A binder at this site has to satisfy two kinds of chemistry at once. Aromatic and aliphatic side chains lie among charged groups, amides and loop backbone, and covering the oily surface risks cutting the polar groups off from water without giving them new partners. The target is a polyketide cyclase/dehydrase from Alishewanella, and the binder is a nanobody. All structures and changes in binding described here come from computation, not from measurement.

Target sequence: MPLVNYRVKVHASANKLWDMMLDKMRRPDKYVPGIVRVAILREHSANCIEREMETAQGKVIRELIVAEPLTLTVIFKSYQDEVYSGFVTNTIFEEDDGVYLDYTLNWTLKPGKSAAQPDSFWQETIKNAVLHAKQLAES

Starting nanobody: EVQLVESGGGLVQPGRSLTLSCAASGFTVSDNNMGWYRQAPGKQRELVAAIIGGGTYYADSVKGRFTISRDNAKNSIYLQMNSLRPEDTALYYCAAGAFLYPFDYWGQGTQVTVSS

This is the structural model for those sequences.
Amino acid sequence: MPLVNYRVKVHASANKLWDMMLDKMRRPDKYVPGIVRVAILREHSANCIEREMETAQGKVIRELIVAEPLTLTVIFKSYQDEVYSGFVTNTIFEEDDGVYLDYTLNWTLKPGKSAAQPDSFWQETIKNAVLHAKQLAES
Amino acid sequence: EVQLVESGGGLVQPGRSLTLSCAASGFTVSDNNMGWYRQAPGKQRELVAAIIGGGTYYADSVKGRFTISRDNAKNSIYLQMNSLRPEDTALYYCAAGAFLYPFDYWGQGTQVTVSS
């Protein structure tokens, strides 16, 4: 049952980072390597969509995504995953000493399913995802 | 067509080394999480080693003995297995997955047998 997060200081404005997060919500192919096709299946509002992506391996991933500008948070819920239920958040924190980006993954195994990866795999995954976003924001 | 083709398995004595290779086609290894799993008879498949973005993961049982590597020019990954033990006997699978997502594509596997 992975509950993992990673938080890092980003040397970019909160507005720049937020604009990137909104762009990634609609165009993950620009930010996430290995994504070869993107479609918006439904637009509930400007800040709430159902998105489909296809990986180079042919896996189709569908997520309900909500962006909340008052909390500077984007939440992702996969709604057709066969193994896990839960969410991922991307949150910007404005602190006295700068801007921070946090990714948090909170998943639970579905009944009768087993994990193919240990929690430490997901910790490494989240760490590298945040560091990649930091790199793009600072370039 | 997406394909993962493993090679390099075999029968070896304890303490010896093997290098496994996995050639990918239909996608770029540097744009994906890549890993090696193994499955011994009667056991569940376990993640042995992975390249996850810019980082690596190793199972505790192989840390210090196994090394995963990537050759982008050959679109391949490798598993260097040193100091092999009988408990390393398993069918070894190459796996791929998109960043932030589980491994979801698998090769056919290559058998490694460590026996005196």
């Amino acid at each position: 049952m992975p509950l993992v997060n990673y938080r890092v200081k980003v040397h970019a404005s909160a507005n720049k980072l937020w604009d990137m997060m909104l762009d990634k919500m609609r165009r993950p192919d620009k930010y996430v390597p290995g994504i070869v096709r993107v479609a918006i299946l439904r637009e509930h509002s400007a800040n709430c969509i159902e998105r489909e992506m296809e990986t180079a391996q042919g896996k189709v991933i569908r997520e309900l995504i909500v962006a909340e500008p008052l909390t500077l948070t984007v939440i992702f819920k996969s709604y057709q995953d066969e193994v896990y239920s839960g969410f991922v958040t991307n949150t910007i924190f404005e602190e006295d000493d700068g801007v921070y980006l946090d990714y948090t993954l909170n998943w639970t195994l579905k009944p009768g399913k087993s994990a193919a990866q240990p929690d430490s795999f997901w910790q490494e995954t989240i760490k590298n995802a945040v560091l990649h976003a930091k790199q793009l924001a600072e370039s | 067509e997406v394909q993962l083709v493993e090679s390099g398995g075999g029968l070896v004595q304890p303490g010896r080394s093997l290098t496994l290779s996995c050639a990918a086609s239909g996608f770029t290894v540097s744009d994906n999480n890549m890993g090696w799993y193994r499955q011994a008879p009667g056991k569940q498949r376990e993640l042995v080693a992975a390249i996850i973005g810019g980082g690596t993961y190793y199972a505790d049982s192989v840390k210090g003995r196994f090394t995963i590597s990537r050759d982008n020019a050959k679109n391949s990954i490798y598993l260097q297995m040193n100091s092999l033990r009988p408990e390393d006997t398993a069918l070894y699978y190459c796996a791929a997955g998109a960043f932030l997502y589980p491994f979801d594509y698998w090769g056919q596997g290559t058998q490694v047998t460590v026996s005196s």

Residues are numbered sequentially along each chain, not by an antibody scheme. Each step makes one swap in the parent, the best nanobody so far.

## Step 1: position 57

What happens on changing Tyr57 to Trp in the nanobody's CDR2 loop?

Prediction: The design is predicted to bind more tightly and becomes the parent. Tyrosine rests against target Pro118. Tryptophan keeps that contact, extends onto the target's helical Ser120 and Phe121, and hydrogen-bonds to Ser120. The larger ring system probably helps by covering more surface while still offering a polar group.

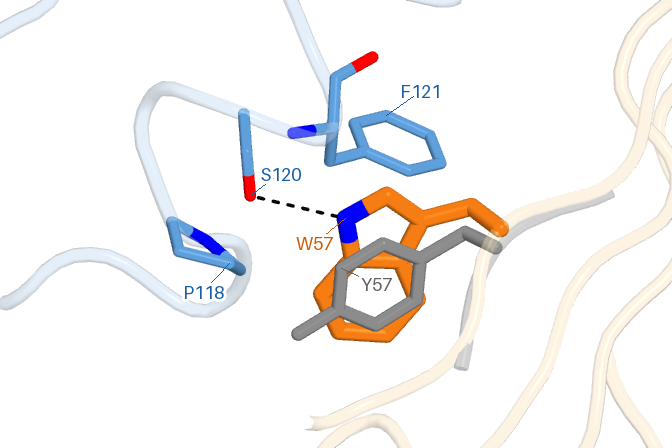
Tyr57 to Trp, with the old side chain in gray, the new one in orange, and target Pro118, Ser120 and Phe121 in blue. Throughout, dashed lines are the polar contacts of just the one model drawn; the description keeps to bonds found in a majority of the models.

## Step 2: position 32

How does Asn32 to Tyr, in CDR1, fare?

Prediction: It ranks about level with the parent and is not kept. Asparagine hydrogen-bonds to target Gln57, whereas tyrosine bonds to the backbone of target Gly34 and Ala56 and lies against Gly34, Thr55 and Gln57. Elsewhere, binder Asp104 gains a salt bridge to target Lys59, but binder Asp31, Ala96 and Ala98 lose contacts. The gains and losses may cancel.

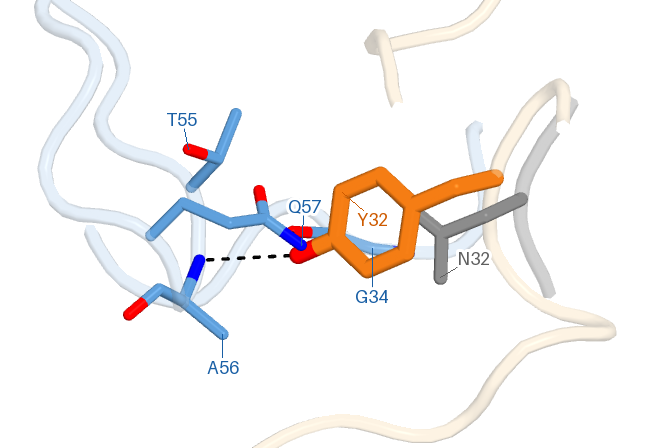
Asn32 to Tyr, beside target Gly34, Thr55, Ala56 and Gln57.

## Step 3: position 31

What does Asp31 to Ser do in CDR1?

Prediction: The swap is predicted to be neutral, so Asp31 stays. Serine gives up contact with target Pro33 but keeps the hydrogen bond to target Gly34, which joins backbone to backbone and needs no particular side chain. Binder Phe99 picks up a backbone bond to target Pro33.

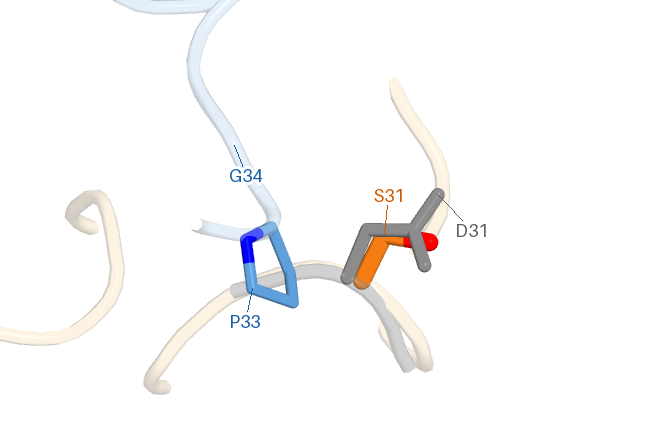
Asp31 to Ser, with target Pro33 and Gly34.

## Step 4: position 56

What follows from Thr56 to Ser in CDR2?

Prediction: Predicted affinity holds steady, and the parent stands. Either residue only grazes target Glu124, so the missing methyl group seems to matter little. New contacts from binder Ala50 and Phe99 to the target's helix bring no evident benefit.

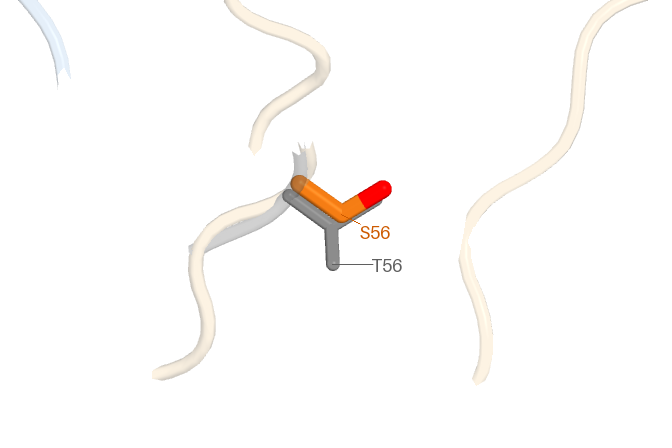
Thr56 to Ser, with no target residue near enough to be drawn.

## Step 5: position 104

How does the design respond to Asp104 to Tyr in CDR3?

Prediction: Its rank is essentially unchanged, and Asp104 remains. Aspartate hydrogen-bonds to target Thr55 and sits against Lys59. Tyrosine drops the bond and lies along target Lys59 and Ile61, while other binder residues add contacts. Exchanging a polar interaction for nonpolar surface looks like an even trade here.

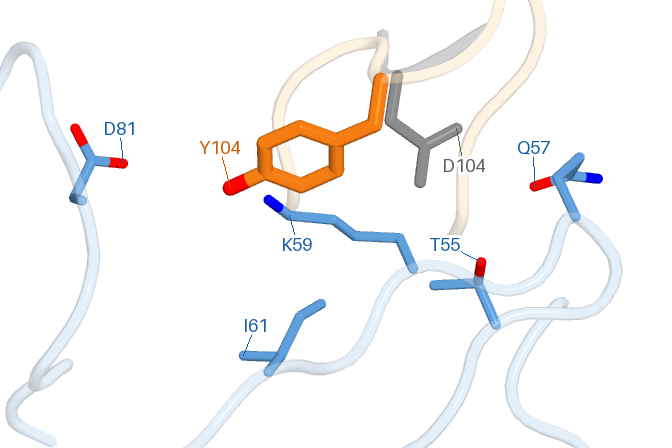
Asp104 to Tyr, near target Thr55, Gln57, Lys59 and Ile61.

## Step 6: position 101

What is the effect of Tyr101 to Lys in CDR3?

Prediction: The predicted effect is negative, and the swap is dropped. Tyrosine lies across Met53, Ile61 and Glu63 on the target's strands and hydrogen-bonds to Glu63. Lysine keeps only Ile61, forming no salt bridge with Glu63 despite its positive charge. Contacts also shift elsewhere, but the likeliest cost is the loss of the broad ring and its hydroxyl.

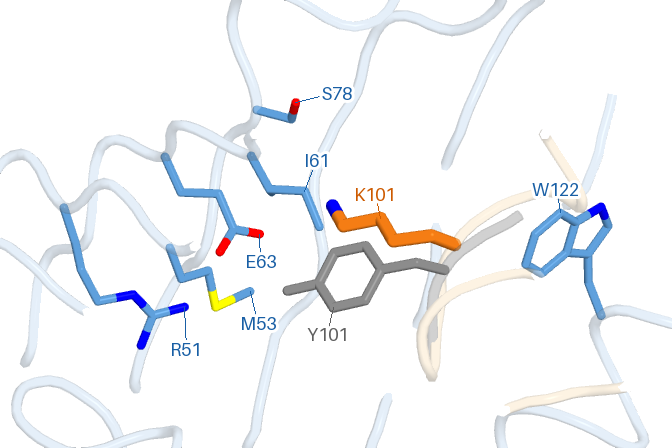
Tyr101 to Lys, among target residues including Met53, Ile61 and Glu63.

## Step 7: position 99

Where does Phe99 to Tyr, in CDR3, leave the design?

Prediction: It is predicted to bind about as well as the parent, which is retained. Both rings lean on target Pro33, and the added hydroxyl finds no hydrogen-bond partner on the target.

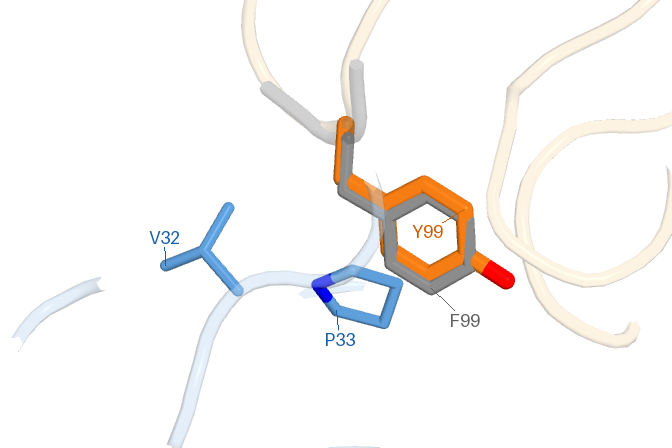
Phe99 to Tyr, next to target Val32 and Pro33.

## Step 8: position 57

What comes of changing Trp57 to His in CDR2?

Prediction: Predicted affinity falls sharply, so Trp57 stays. Histidine still touches target Ser120, but loses the hydrogen bond to it along with the contacts to target Pro118 and Phe121. Taken with the earlier tyrosine, this suggests that an aromatic ring alone is not enough and that the reach of tryptophan matters.

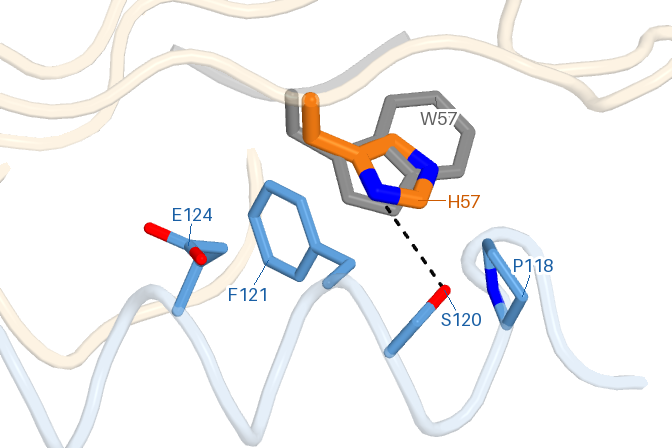
Trp57 to His, with target Pro118, Ser120, Phe121 and Glu124.

## Step 9: position 101

How does Tyr101 to Asn, in CDR3, compare with the parent?

Prediction: It ranks far worse and is set aside. Tyrosine's hold on target Met53, Ile61 and Glu63 gives way to glancing contact with Lys59, Ile61 and Trp122. Asparagine can form hydrogen bonds, but appears too short to reach Glu63. A new salt bridge from binder Asp104 to target Lys59 does not make up the difference.

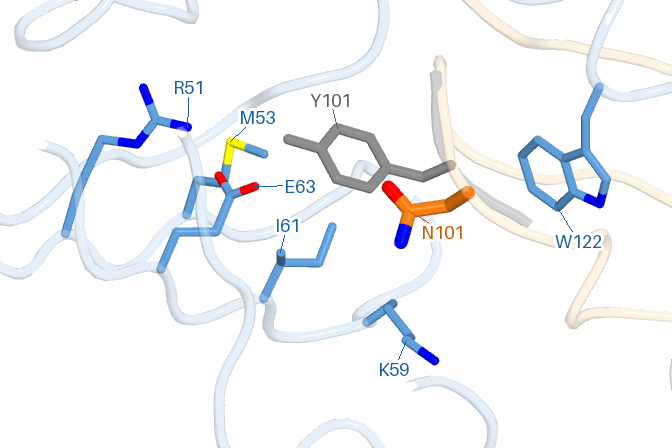
Tyr101 to Asn, with target Met53, Lys59, Ile61, Glu63 and Trp122.

## Step 10: position 102

What does Pro102 to Asp do in CDR3?

Prediction: Predicted affinity rises, and this design becomes the parent. Proline sits against target Trp122. Aspartate preserves that contact and also meets target Gln117, hydrogen-bonding to it. This added polar interaction plausibly outweighs losses elsewhere: the bond from binder Asp31 to target Gly34, and the contact from binder Ala96 to target Gln57.

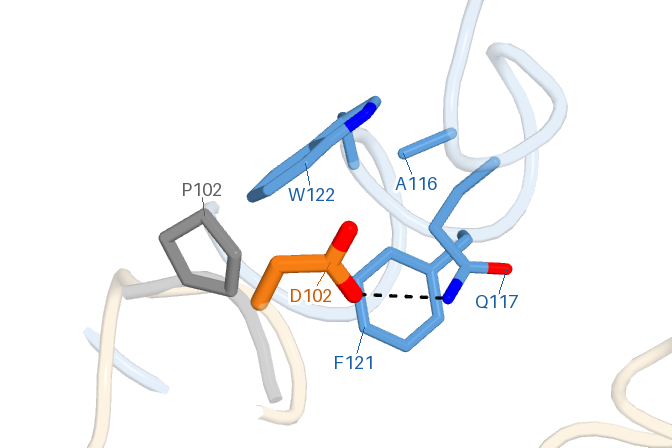
Pro102 to Asp, beside target Ala116, Gln117, Phe121 and Trp122.

## Step 11: position 100

What happens with Leu100 to Gly, in the same loop?

Prediction: The swap is predicted to be beneficial and is carried forward. Leucine touches target Ala129, while glycine scarcely reaches it or Thr125, so the local contacts do not explain the gain. Elsewhere, binder Asp31 leaves target Pro33 but regains its bond to Gly34, binder Ala96 returns to target Gln57, and binder Ala98 meets target Gly34. Glycine's small size and backbone freedom may let the loops settle better.

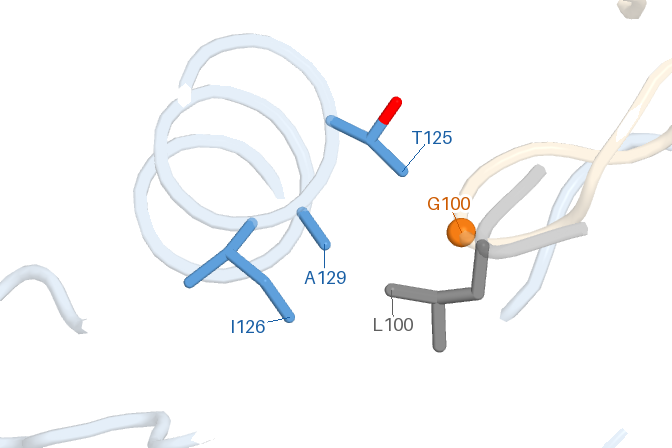
Leu100 to Gly, near target Thr125, Ile126 and Ala129.

## Step 12: position 102

How does Asp102 to Ile fare in CDR3?

Prediction: The design is predicted to bind much more weakly, and Asp102 is kept. Isoleucine still contacts target Gln117 and Trp122, but the hydrogen bond to Gln117 disappears, as does binder Leu47's contact with that residue. Since aspartate also outranks proline, a polar partner for Gln117 seems important, though isoleucine's branched shape may add its own penalty.

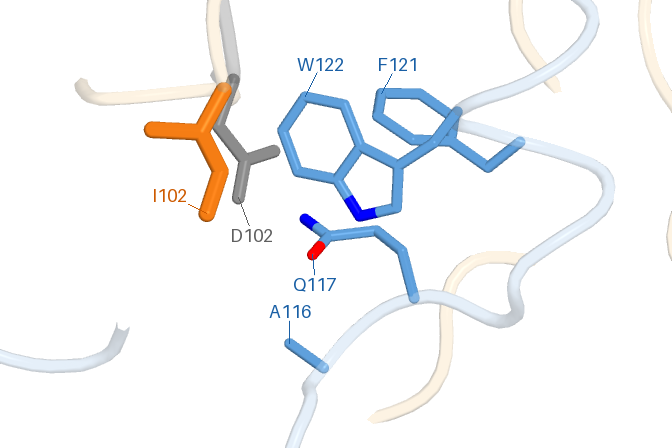
Asp102 to Ile, with target Ala116, Gln117, Phe121 and Trp122.

## Step 13: position 101

What is the result of Tyr101 to Asp in CDR3?

Prediction: Predicted affinity falls, leaving the parent in place. Aspartate forms a salt bridge with target Lys59, but surrenders the contacts with target Met53 and Ile61 and the hydrogen bond to Glu63. Binder Ala98 and Phe99 also lose interactions with the target loop from Pro33 to Ile35. The charge pair apparently cannot replace what the ring supplies.

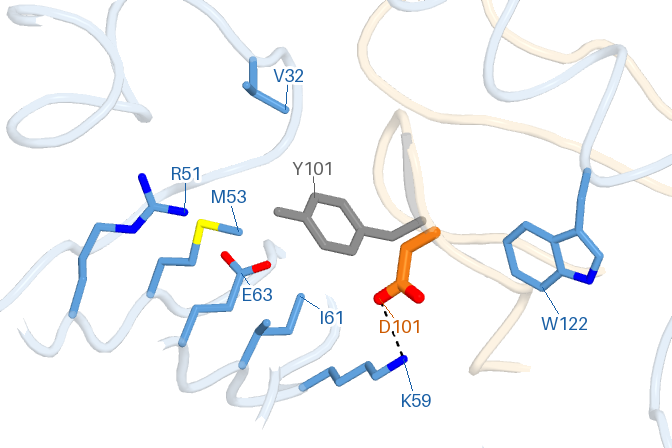
Tyr101 to Asp, among target residues including Met53, Lys59, Ile61 and Glu63.

## Step 14: position 31

What follows from Asp31 to Leu in CDR1?

Prediction: The predicted effect is negligible, and the swap is not adopted. Leucine makes the same main-chain hydrogen bond to target Gly34 as aspartate, and its nonpolar side chain adds no contact.

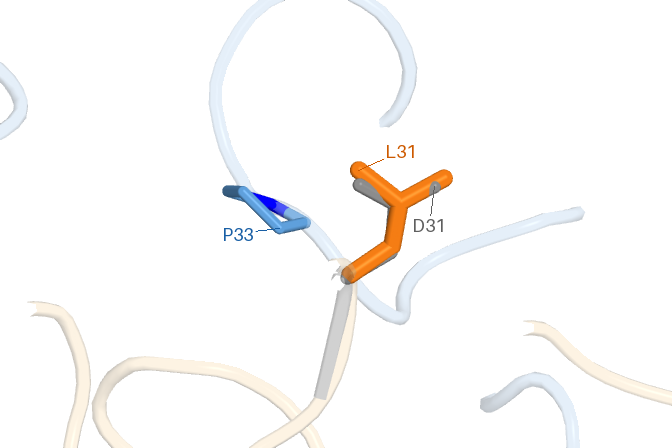
Asp31 to Leu, beside target Pro33.

## Step 15: position 52

How does the design respond to Ile52 to Pro in CDR2?

Prediction: It ranks worse, so Ile52 remains. Isoleucine fits against Phe121, Glu124 and Thr125 on the target's helix, and its backbone hydrogen-bonds to target Asn128. Proline retains all of this except Phe121, which points to that nonpolar contact as the probable cost.

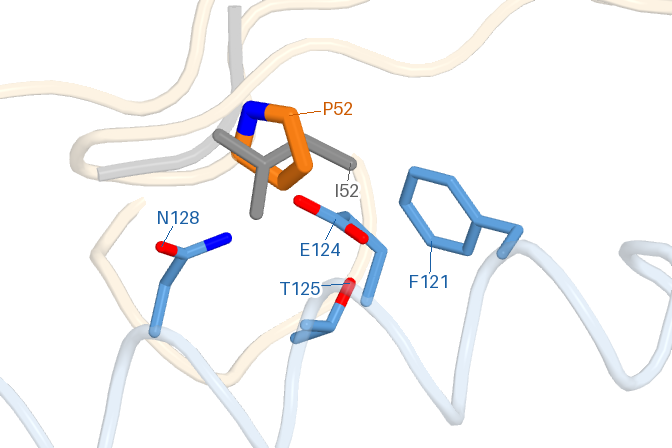
Ile52 to Pro, with target Phe121, Glu124, Thr125 and Asn128.

## Step 16: position 31

What does Asp31 to Glu do in CDR1?

Prediction: Predicted affinity is about the same, and the parent carries on. The longer acid leaves the backbone bond to target Gly34 intact and gains nothing. As with serine and leucine, the main chain seems to do the work.

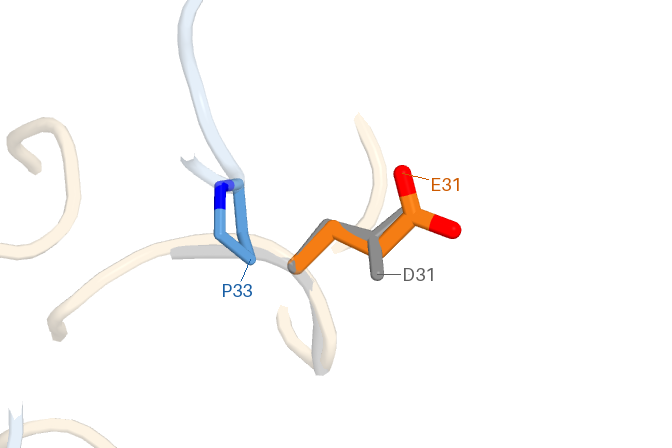
Asp31 to Glu, next to target Pro33.

## Step 17: position 105

What comes of Tyr105 to Leu in CDR3?

Prediction: The swap is predicted to be deleterious and is discarded. Both residues touch target Gln57, and binder Asp104 even gains contact with it, so the contacts offer no clear explanation. A flat ring may simply suit the glutamine better than a branched chain does.

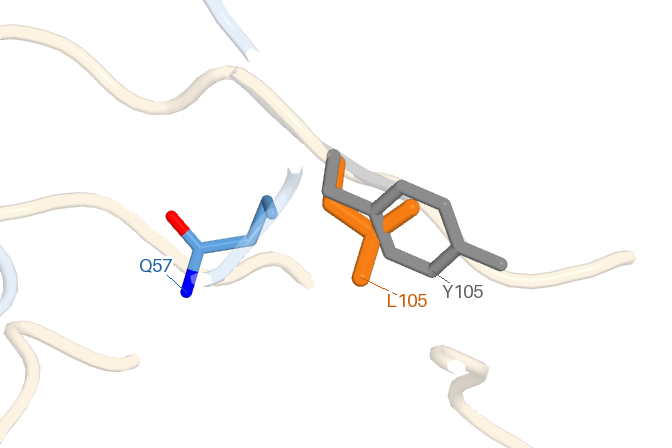
Tyr105 to Leu, beside target Gln57.

## Step 18: position 27

How does Phe27 to Tyr, in CDR1, compare with the parent?

Prediction: The variant is predicted to bind more weakly, and Phe27 stays. Phenylalanine only brushes target Ala56 and Gln57, while tyrosine makes fuller contact with Ala56. However, binder Ala98 loses target Gly34 and Ile35, and binder Phe99 loses its backbone bond to target Pro33. Making room for the hydroxyl may disturb CDR3.

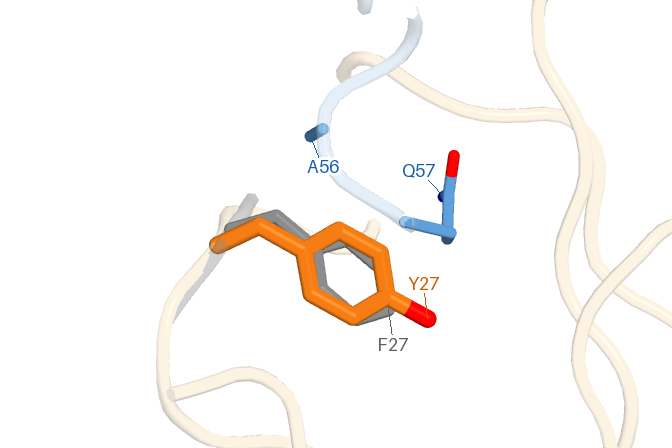
Phe27 to Tyr, with target Ala56 and Gln57.

## What does this target want from a binder?

The best design combines Tyr57 to Trp, Pro102 to Asp and Leu100 to Gly. It ranks far better than the starting nanobody, and its interface is predicted with confidence.

Final nanobody: EVQLVESGGGLVQPGRSLTLSCAASGFTVSDNNMGWYRQAPGKQRELVAAIIGGGTWYADSVKGRFTISRDNAKNSIYLQMNSLRPEDTALYYCAAGAFGYDFDYWGQGTQVTVSS

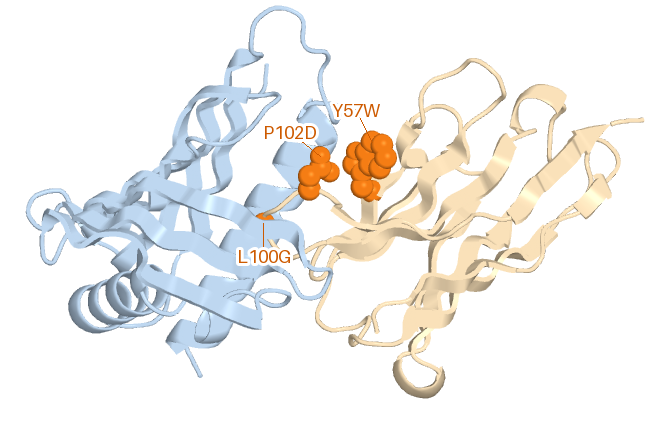
The whole final complex, with the target in pale blue, the binder in pale orange, and side chains that differ from the start as orange spheres.

The predictions favor large aromatic side chains that both cover surface and form a hydrogen bond: binder Trp57 over target Pro118, Ser120 and Phe121, and binder Tyr101 across target Met53 and Ile61, reaching Glu63. They also favor binder Ile52 against target Phe121, Asp102 as a polar partner for target Gln117, and Tyr105 beside target Gln57. Glycine is preferred to leucine at binder position 100, and phenylalanine to tyrosine at 27. Position 31 accepts varied side chains, and the swaps tried at 32, 56, 99 and 104 are predicted to be neutral.

The changes to avoid, by these predictions, are a smaller ring at 57, a charged or short polar residue at 101, a branched nonpolar one at 102 or 105, and proline at 52. Added contact alone is a poor guide, because a swap that gains it in one place can cost the neighboring residues theirs.